Nanobody variants against a Bacillales UDP-sugar hydrolase

Target sequence: MNDYIAAMRKVIGHEMLLTVGCGAIIEDEHGRALFQKRTDHEQWGIPGGLLEIGEKVEDALIREVREETGLEIRNVSLFGIYSGEKGFAQYENGDKVFSIQLVFRTTQYDGVLQTSAEGSELSFRHKNNIPQEVNPHQLPFIEDWAAGVQTPVIK

Starting nanobody, numbered sequentially: QVQLQESGGGLEQPGGSLRLSCATSGVKVSRFLMGWYRQAPGKQRELVATFIGKGEADYADFVEGRFTISRDNAKNTVYLQMNGLRPEDTAVYYCHAKRFHAFDLRLYDYWGQGTQVTVSS

Here is the predicted structure of the unmutated complex.
Amino acid sequence: MNDYIAAMRKVIGHEMLLTVGCGAIIEDEHGRALFQKRTDHEQWGIPGGLLEIGEKVEDALIREVREETGLEIRNVSLFGIYSGEKGFAQYENGDKVFSIQLVFRTTQYDGVLQTSAEGSELSFRHKNNIPQEVNPHQLPFIEDWAAGVQTPVIK
Amino acid sequence: QVQLQESGGGLEQPGGSLRLSCATSGVKVSRFLMGWYRQAPGKQRELVATFIGKGEADYADFVEGRFTISRDNAKNTVYLQMNGLRPEDTAVYYCHAKRFHAFDLRLYDYWGQGTQVTVSS
């Protein structure tokens, strides 16, 4: 639940809110990464979510990946920290955010892929076969992953 | 596909009670910020009640303790218990589900179709 976001919106209204997101590049043994298609927007991205107040980043990542994909990940390493122009968003209701994205990578996971109510499809994709409709906010780190850049990336 | 379906509206006398239900699919009520809004003819939609986290709820001043929002996560349903109804409570009542997904940088913001509440004068 977005307890922090709700509390802040009550106090600051639509003003710019700083948030932290976390997500995982989950690679299989063939070097493919797990992508998720969102139910209502038809856009692809990697699994992730909000870092809640007081939560350790690894715990948040494991929780969100389990909820969205059914997988239990472990032994994550930092892929990169992403900020700047792609971190801004403004919504129809007037809310404004700037988010810093903490992106992790792992090749170690257990479980069987299961879609969530929020996602309609899960697919491992090769670096040369990235889904056509990718969430533009995630392009900076998806493109860096596909290009094989040296990690960690600080942008 | 996300759907929010309200039910439980109808005609009631002043001082009466109604319980509104919002059955949801495509969202988990435990993961979304759930709330109730209302819109009377010729007026703007206004907040009635909303969860604000940690099991707490916030209510508009005009509620004056008469309404209670609740949820049943197992049934994926949110409720509005309305007691002490007044003619000025006459409106269409809407279920609302909102979630900010920080990693997607998306605001998921969904509305039901509404249920009419009419309180006779």

All structures and effects on binding described here are computed predictions, not measurements.

1. G53N/F100L/H101N/D104E. Gly53 in CDR2 grazes the target's Met1 and Asp3. In CDR3, Phe100 lies against target Ile5, Thr19, Tyr91 and Val97, His101 hydrogen-bonds to Arg38, Glu68 and Gly48, and Asp104 pairs with Arg38. The predicted effect is positive, and this becomes the working design. Leu100 keeps Ile5 and Tyr91, Asn101 keeps Glu68 and Gly48, and Glu104 keeps the salt bridge. Binder Ala102 and Phe103 gain backbone hydrogen bonds to target Ser99 and Gln138, suggesting a better-seated loop.

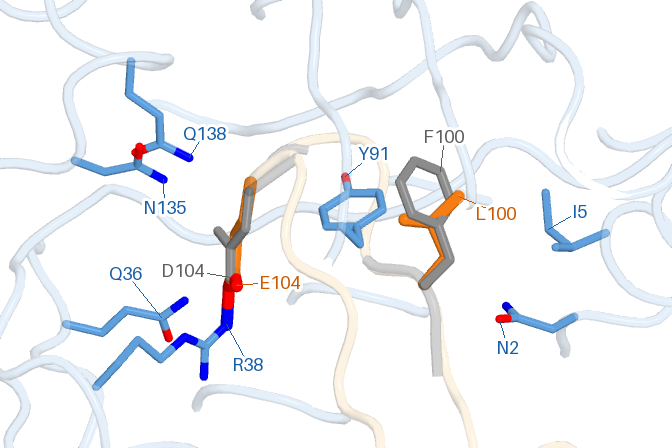
F100L and D104E near target Ile5, Arg38 and Tyr91, with old side chains gray, new ones orange and target residues blue. In every panel, a dashed line is a polar contact in that particular model; only those that persist from model to model count as bonds in the text.

2. L33F/L100W. Leu33 in CDR1 rests on target Ala6, and Leu100 on Ile5 and Tyr91. The modelled interaction gets weaker. Both rings add packing against target Asn2, but binder Leu105 loses its backbone hydrogen bond to Tyr91. The extra bulk may unsettle CDR3.

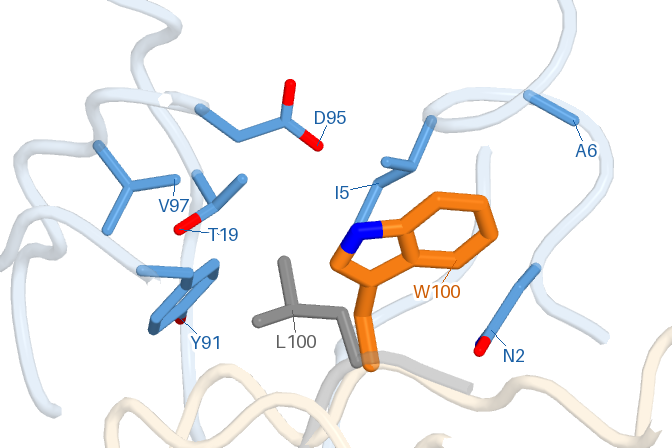
L100W with target Asn2, Ile5, Ala6 and Tyr91.

3. L33T/K98Q. Leu33 touches target Ala6, while Lys98 in CDR3 forms a salt bridge with target Asp95. The modelled interaction gets stronger, making this the working design. Thr33 hydrogen-bonds to target Asp3, and Gln98 only brushes Asn93 and Asp95. The new hydroxyl contact may outweigh the lost ion pair, though neither change is tested alone.

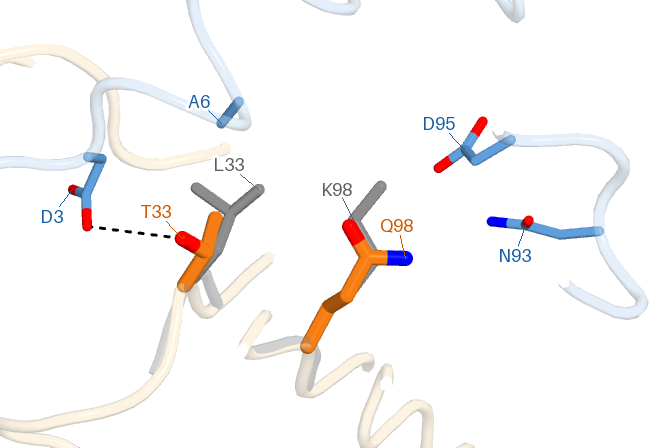
L33T and K98Q with target Asp3, Ala6, Asn93 and Asp95.

4. G55L/R106Y. Gly55 in CDR2 skims target Met1 and Asp3; Arg106 in CDR3 hydrogen-bonds to target His41 and Gln43. Predicted binding is essentially unchanged, so the working design stays. Leu55 finds no lasting contact. Tyr106 packs against target Asp40 and His41 and hydrogen-bonds to Asp40, perhaps replacing what arginine supplied.

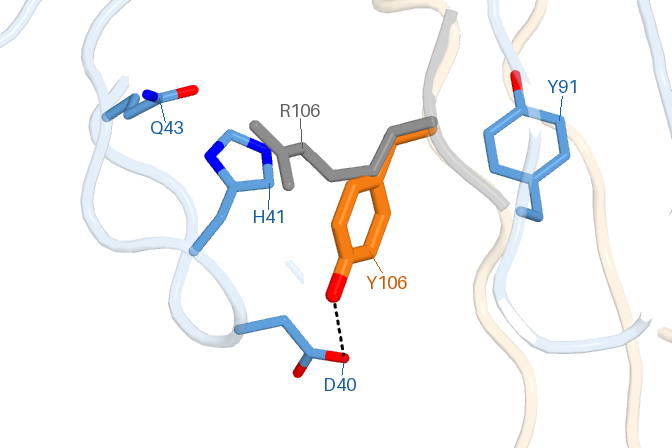
R106Y with target Asp40, His41 and Gln43.

5. L105I/L107N. In CDR3, Leu105 nestles against target Gly87, Ala89, Ser99 and His137, and Leu107 against Tyr91. Here the predicted effect is negative. Ile105 trades Ala89 for Gln101, and binder Ala102 loses its backbone bond to that glutamine. Branching near the backbone may fit poorly, or polar Asn107 may be a poorer partner for Tyr91.

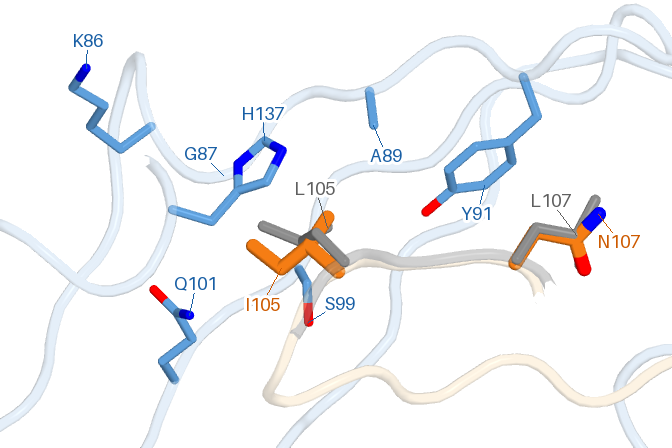
L105I and L107N with target Ala89, Tyr91, Gln101 and His137.

6. R31Y/T33R/D58E/N101H. Arg31 in CDR1 forms salt bridges with target Glu64, Glu67, Glu68 and Glu118. Thr33 bonds to target Asp3, Asp58 in CDR2 to Lys10, and Asn101 to Gly48 and Glu68. The modelled interaction weakens. Glu58 keeps its pairing and His101 adds a bond to Arg38, but Tyr31 cannot balance the glutamates' charge and Arg33 drops Asp3. These losses probably dominate.

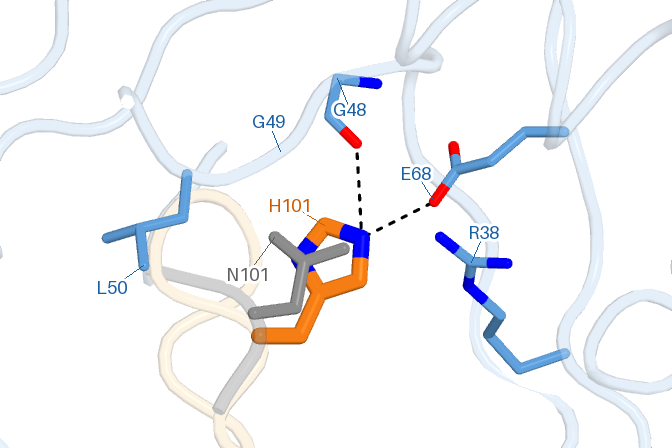
N101H with target Arg38, Gly48 and Glu68.

7. N53D/Q98F/E104S/L107S. Asn53 lies loosely by the target's N-terminus and Gln98 by Asn93 and Asp95; Glu104 pairs with target Arg38, and Leu107 covers Tyr91. The predicted effect is negative. Asp53 and Phe98 make only glancing contacts, and Ser107 still meets Tyr91. Ser104 gives up the salt bridge, a plausible cause, and binder Phe103 loses its bond to Gln138.

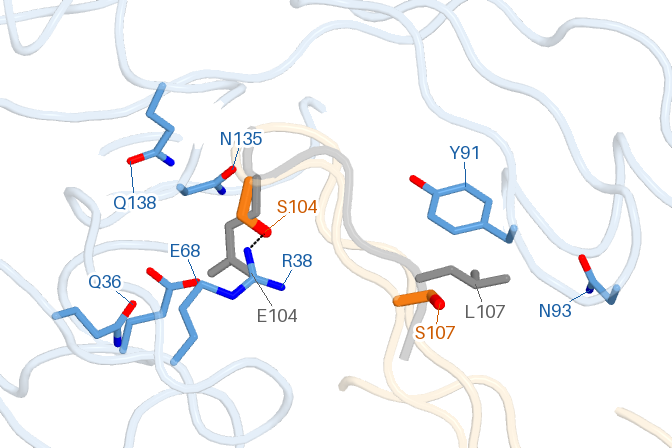
E104S and L107S with target Arg38, Tyr91 and Asn135.

8. F32Y/D58S/R106E/L107F. Phe32 in CDR1 leans on target Glu118, Asp58 pairs with Lys10, Arg106 bonds to His41 and Gln43, and Leu107 meets Tyr91. This variant's modelled interaction is weaker. Tyr32 hydrogen-bonds to Glu118, Glu106 turns to Arg38, and Phe107 stays on Tyr91. These contacts apparently fail to offset leaving His41 and Gln43 and reducing the Lys10 salt bridge to a hydrogen bond.

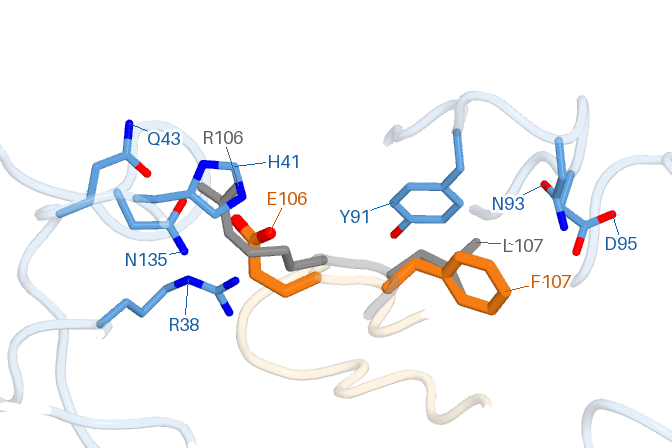
R106E and L107F with target Arg38, His41, Gln43 and Tyr91.

9. L100D/E104L. Leu100 sits against target Ile5, Tyr91 and Val97, and Glu104 pairs with Arg38. The effect on predicted binding is negative. Asp100 hydrogen-bonds to Tyr91 but brings charge to a hydrophobic patch, while Leu104 touches Arg38 without balancing it. Both look chemically mismatched, and binder Phe103 loses contact with target Val103 and Gln138.

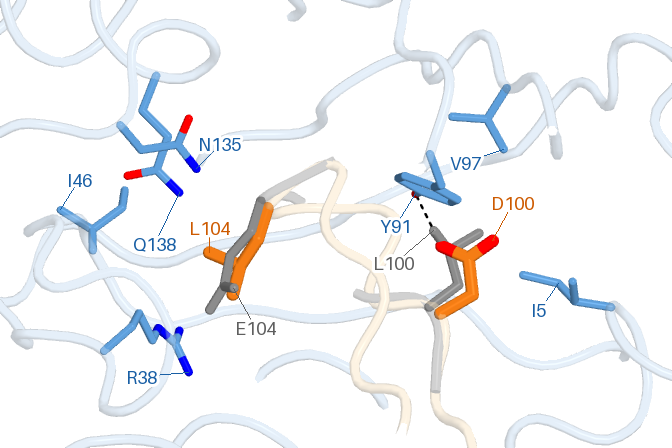
L100D and E104L with target Ile5, Arg38, Tyr91 and Val97.

10. I52L/D58N/L100F/Y108H. Ile52 in CDR2 grazes target Asp3, Ala6 and Ala7, Asp58 pairs with Lys10, Leu100 occupies the Ile5 patch, and Tyr108 in CDR3 hydrogen-bonds to Arg38 and His41. The modelled interaction gets weaker. Leu52 packs against Asp3, Phe100 reaches Thr19, and His108 switches to Asp40. Neutral Asn58 nearly leaves Lys10, and binder Phe103 loses its backbone bond to Gln101; either could contribute.

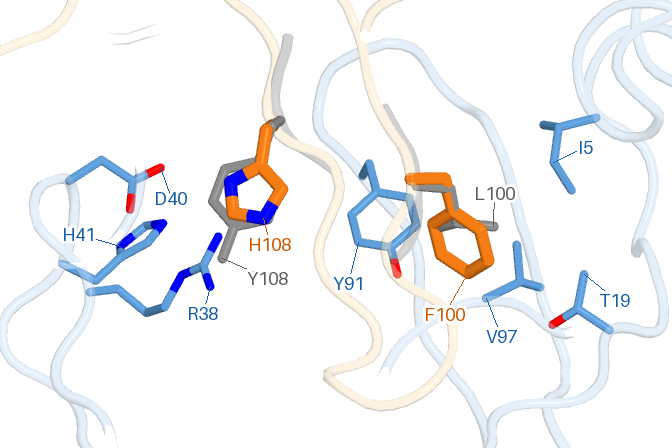
L100F and Y108H with target Ile5, Thr19, Arg38, Asp40 and His41.

11. R31Y/A102D/L107Y/Y110R. Arg31 engages the target's glutamate cluster. In CDR3, Ala102 touches target Leu50 and bonds through its backbone to Ser99 and Gln101, Leu107 meets Tyr91, and Tyr110 bonds to Asp40. The predicted effect is strongly negative. The pose shifts, and although Tyr107 adds Asn93, the other three positions lose their polar bonds. The drop exceeds that of variant 6, which also carries Tyr31, possibly because Asp102 forces a charge against Leu50.

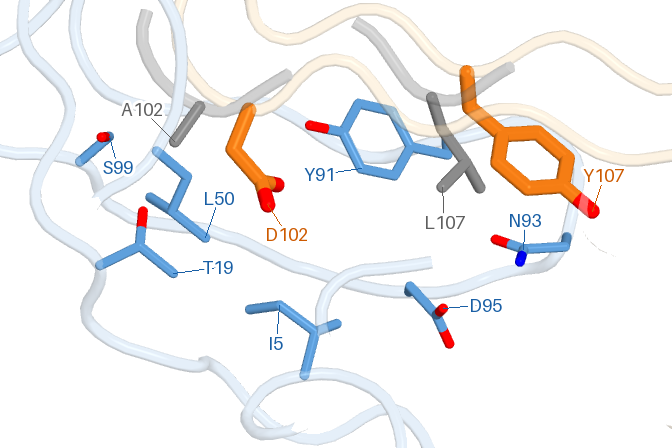
A102D and L107Y with target Leu50, Tyr91, Asn93 and Ser99.

12. N53S/K54E/Q98D/R106G. Asn53 and Gln98 touch the target lightly, Lys54 in CDR2 makes a backbone bond with target Met1, and Arg106 holds His41 and Gln43. The modelled interaction is weaker. Ser53 settles against Asp3, but Glu54 loses the Met1 bond and Asp98 has no stable partner. Gly106 gives up His41 and Gln43 and may also loosen the loop.

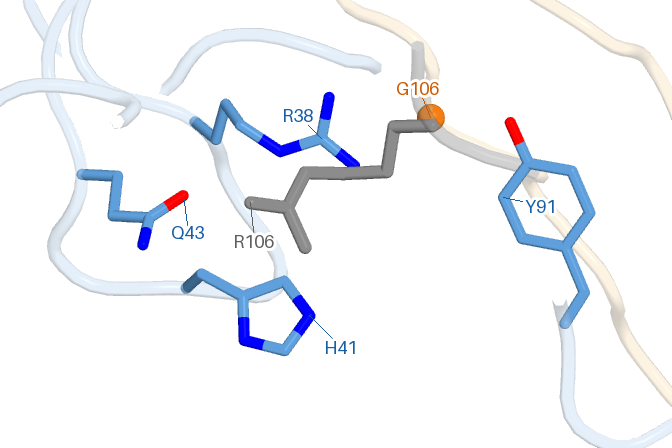
R106G with target Arg38, His41, Gln43 and Tyr91.

13. V27F/Q98Y/L105N/Y108K. Val27 in CDR1 has no regular target contact, Gln98 brushes target Asn93 and Asp95, Leu105 fills the site by Ala89 and His137, and Tyr108 bonds to Arg38 and His41. The modelled interaction gets much weaker. No reliable pose emerges, so contacts cannot explain the result. Losing leucine's hydrophobic packing and placing lysine near Arg38 are possible causes.

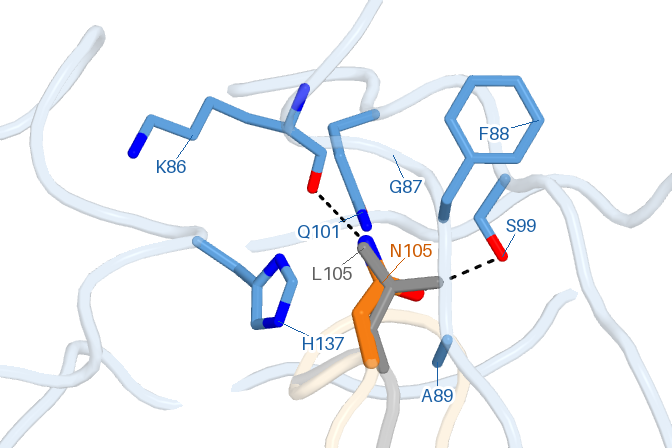
L105N with target Gly87, Ala89, Ser99 and His137.

14. N53S/R106Y. Asn53 sits loosely by target Asp3, and Arg106 bonds to His41 and Gln43. The predicted effect is about neutral, and the working design is kept. Ser53 packs against Asp3, and Tyr106 against Asp40 and His41. Together with variant 4, this suggests that a large side chain covering His41 can serve without a positive charge.

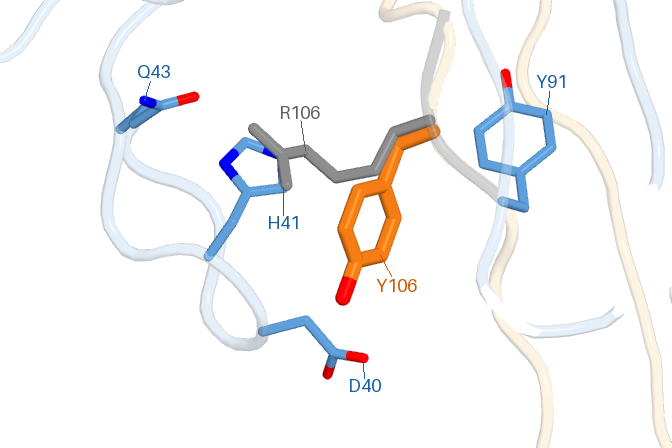
R106Y with target Asp40, His41, Gln43 and Tyr91.

15. R31S/K54E/D58E/L100P. Arg31 pairs with the target glutamates, Lys54 bonds to Met1, Asp58 pairs with Lys10, and Leu100 covers Ile5, Tyr91 and Val97. The modelled interaction weakens. Ser31 disengages, Glu54 and Glu58 lose their polar bonds, and Pro100 retains only Ile5. Proline may also distort CDR3, since binder Phe103 and Leu105 each lose a backbone bond.

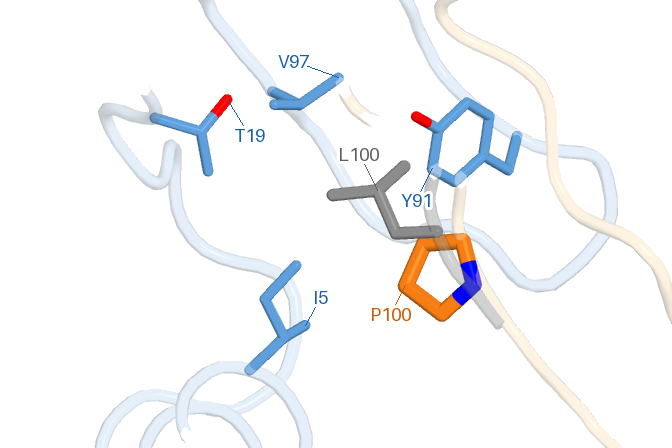
L100P with target Ile5, Thr19, Tyr91 and Val97.

The best design is variant 3, carrying L33T/G53N/K98Q/F100L/H101N/D104E. Its modelled interaction is much stronger than the starting nanobody's, and its interface is confidently predicted.

Final sequence: QVQLQESGGGLEQPGGSLRLSCATSGVKVSRFTMGWYRQAPGKQRELVATFINKGEADYADFVEGRFTISRDNAKNTVYLQMNGLRPEDTAVYYCHAQRLNAFELRLYDYWGQGTQVTVSS

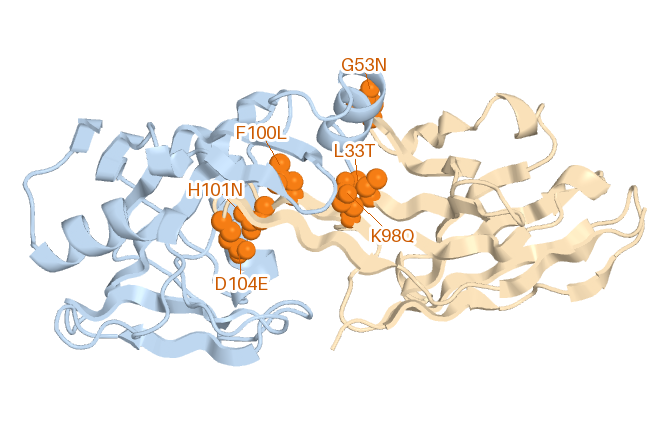
The final complex, with the target pale blue, the binder pale orange and side chains that differ from the start as orange spheres.

The predictions favor a binder anchored by CDR3. Its Phe103, never varied, fills a pocket lined by target Gly21 to Gly23, Ile46 to Gly49, Val103 and Phe141. Around it, the preferred binder residues are leucine at 100 and 105 for hydrophobic packing, small Ala102 against target Leu50, and Asn101 to bond with Gly48 and Glu68. Leu107 covers target Tyr91, Tyr108 and Tyr110 bond around Arg38 to His41, and position 106 accepts arginine or tyrosine.

The favored design also matches charges: binder Arg31 to the target's glutamate cluster, Glu104 to Arg38 and Asp58 to Lys10. Thr33 offers a hydroxyl to target Asp3, while the Asp95 salt bridge appears dispensable. Because every variant combines changes, these preferences are inferences. The predictions argue against removing the matched charges, putting acids at 100 or 102, using bulky residues at 33 or 100, and disturbing the backbone hydrogen bonds that seat CDR3.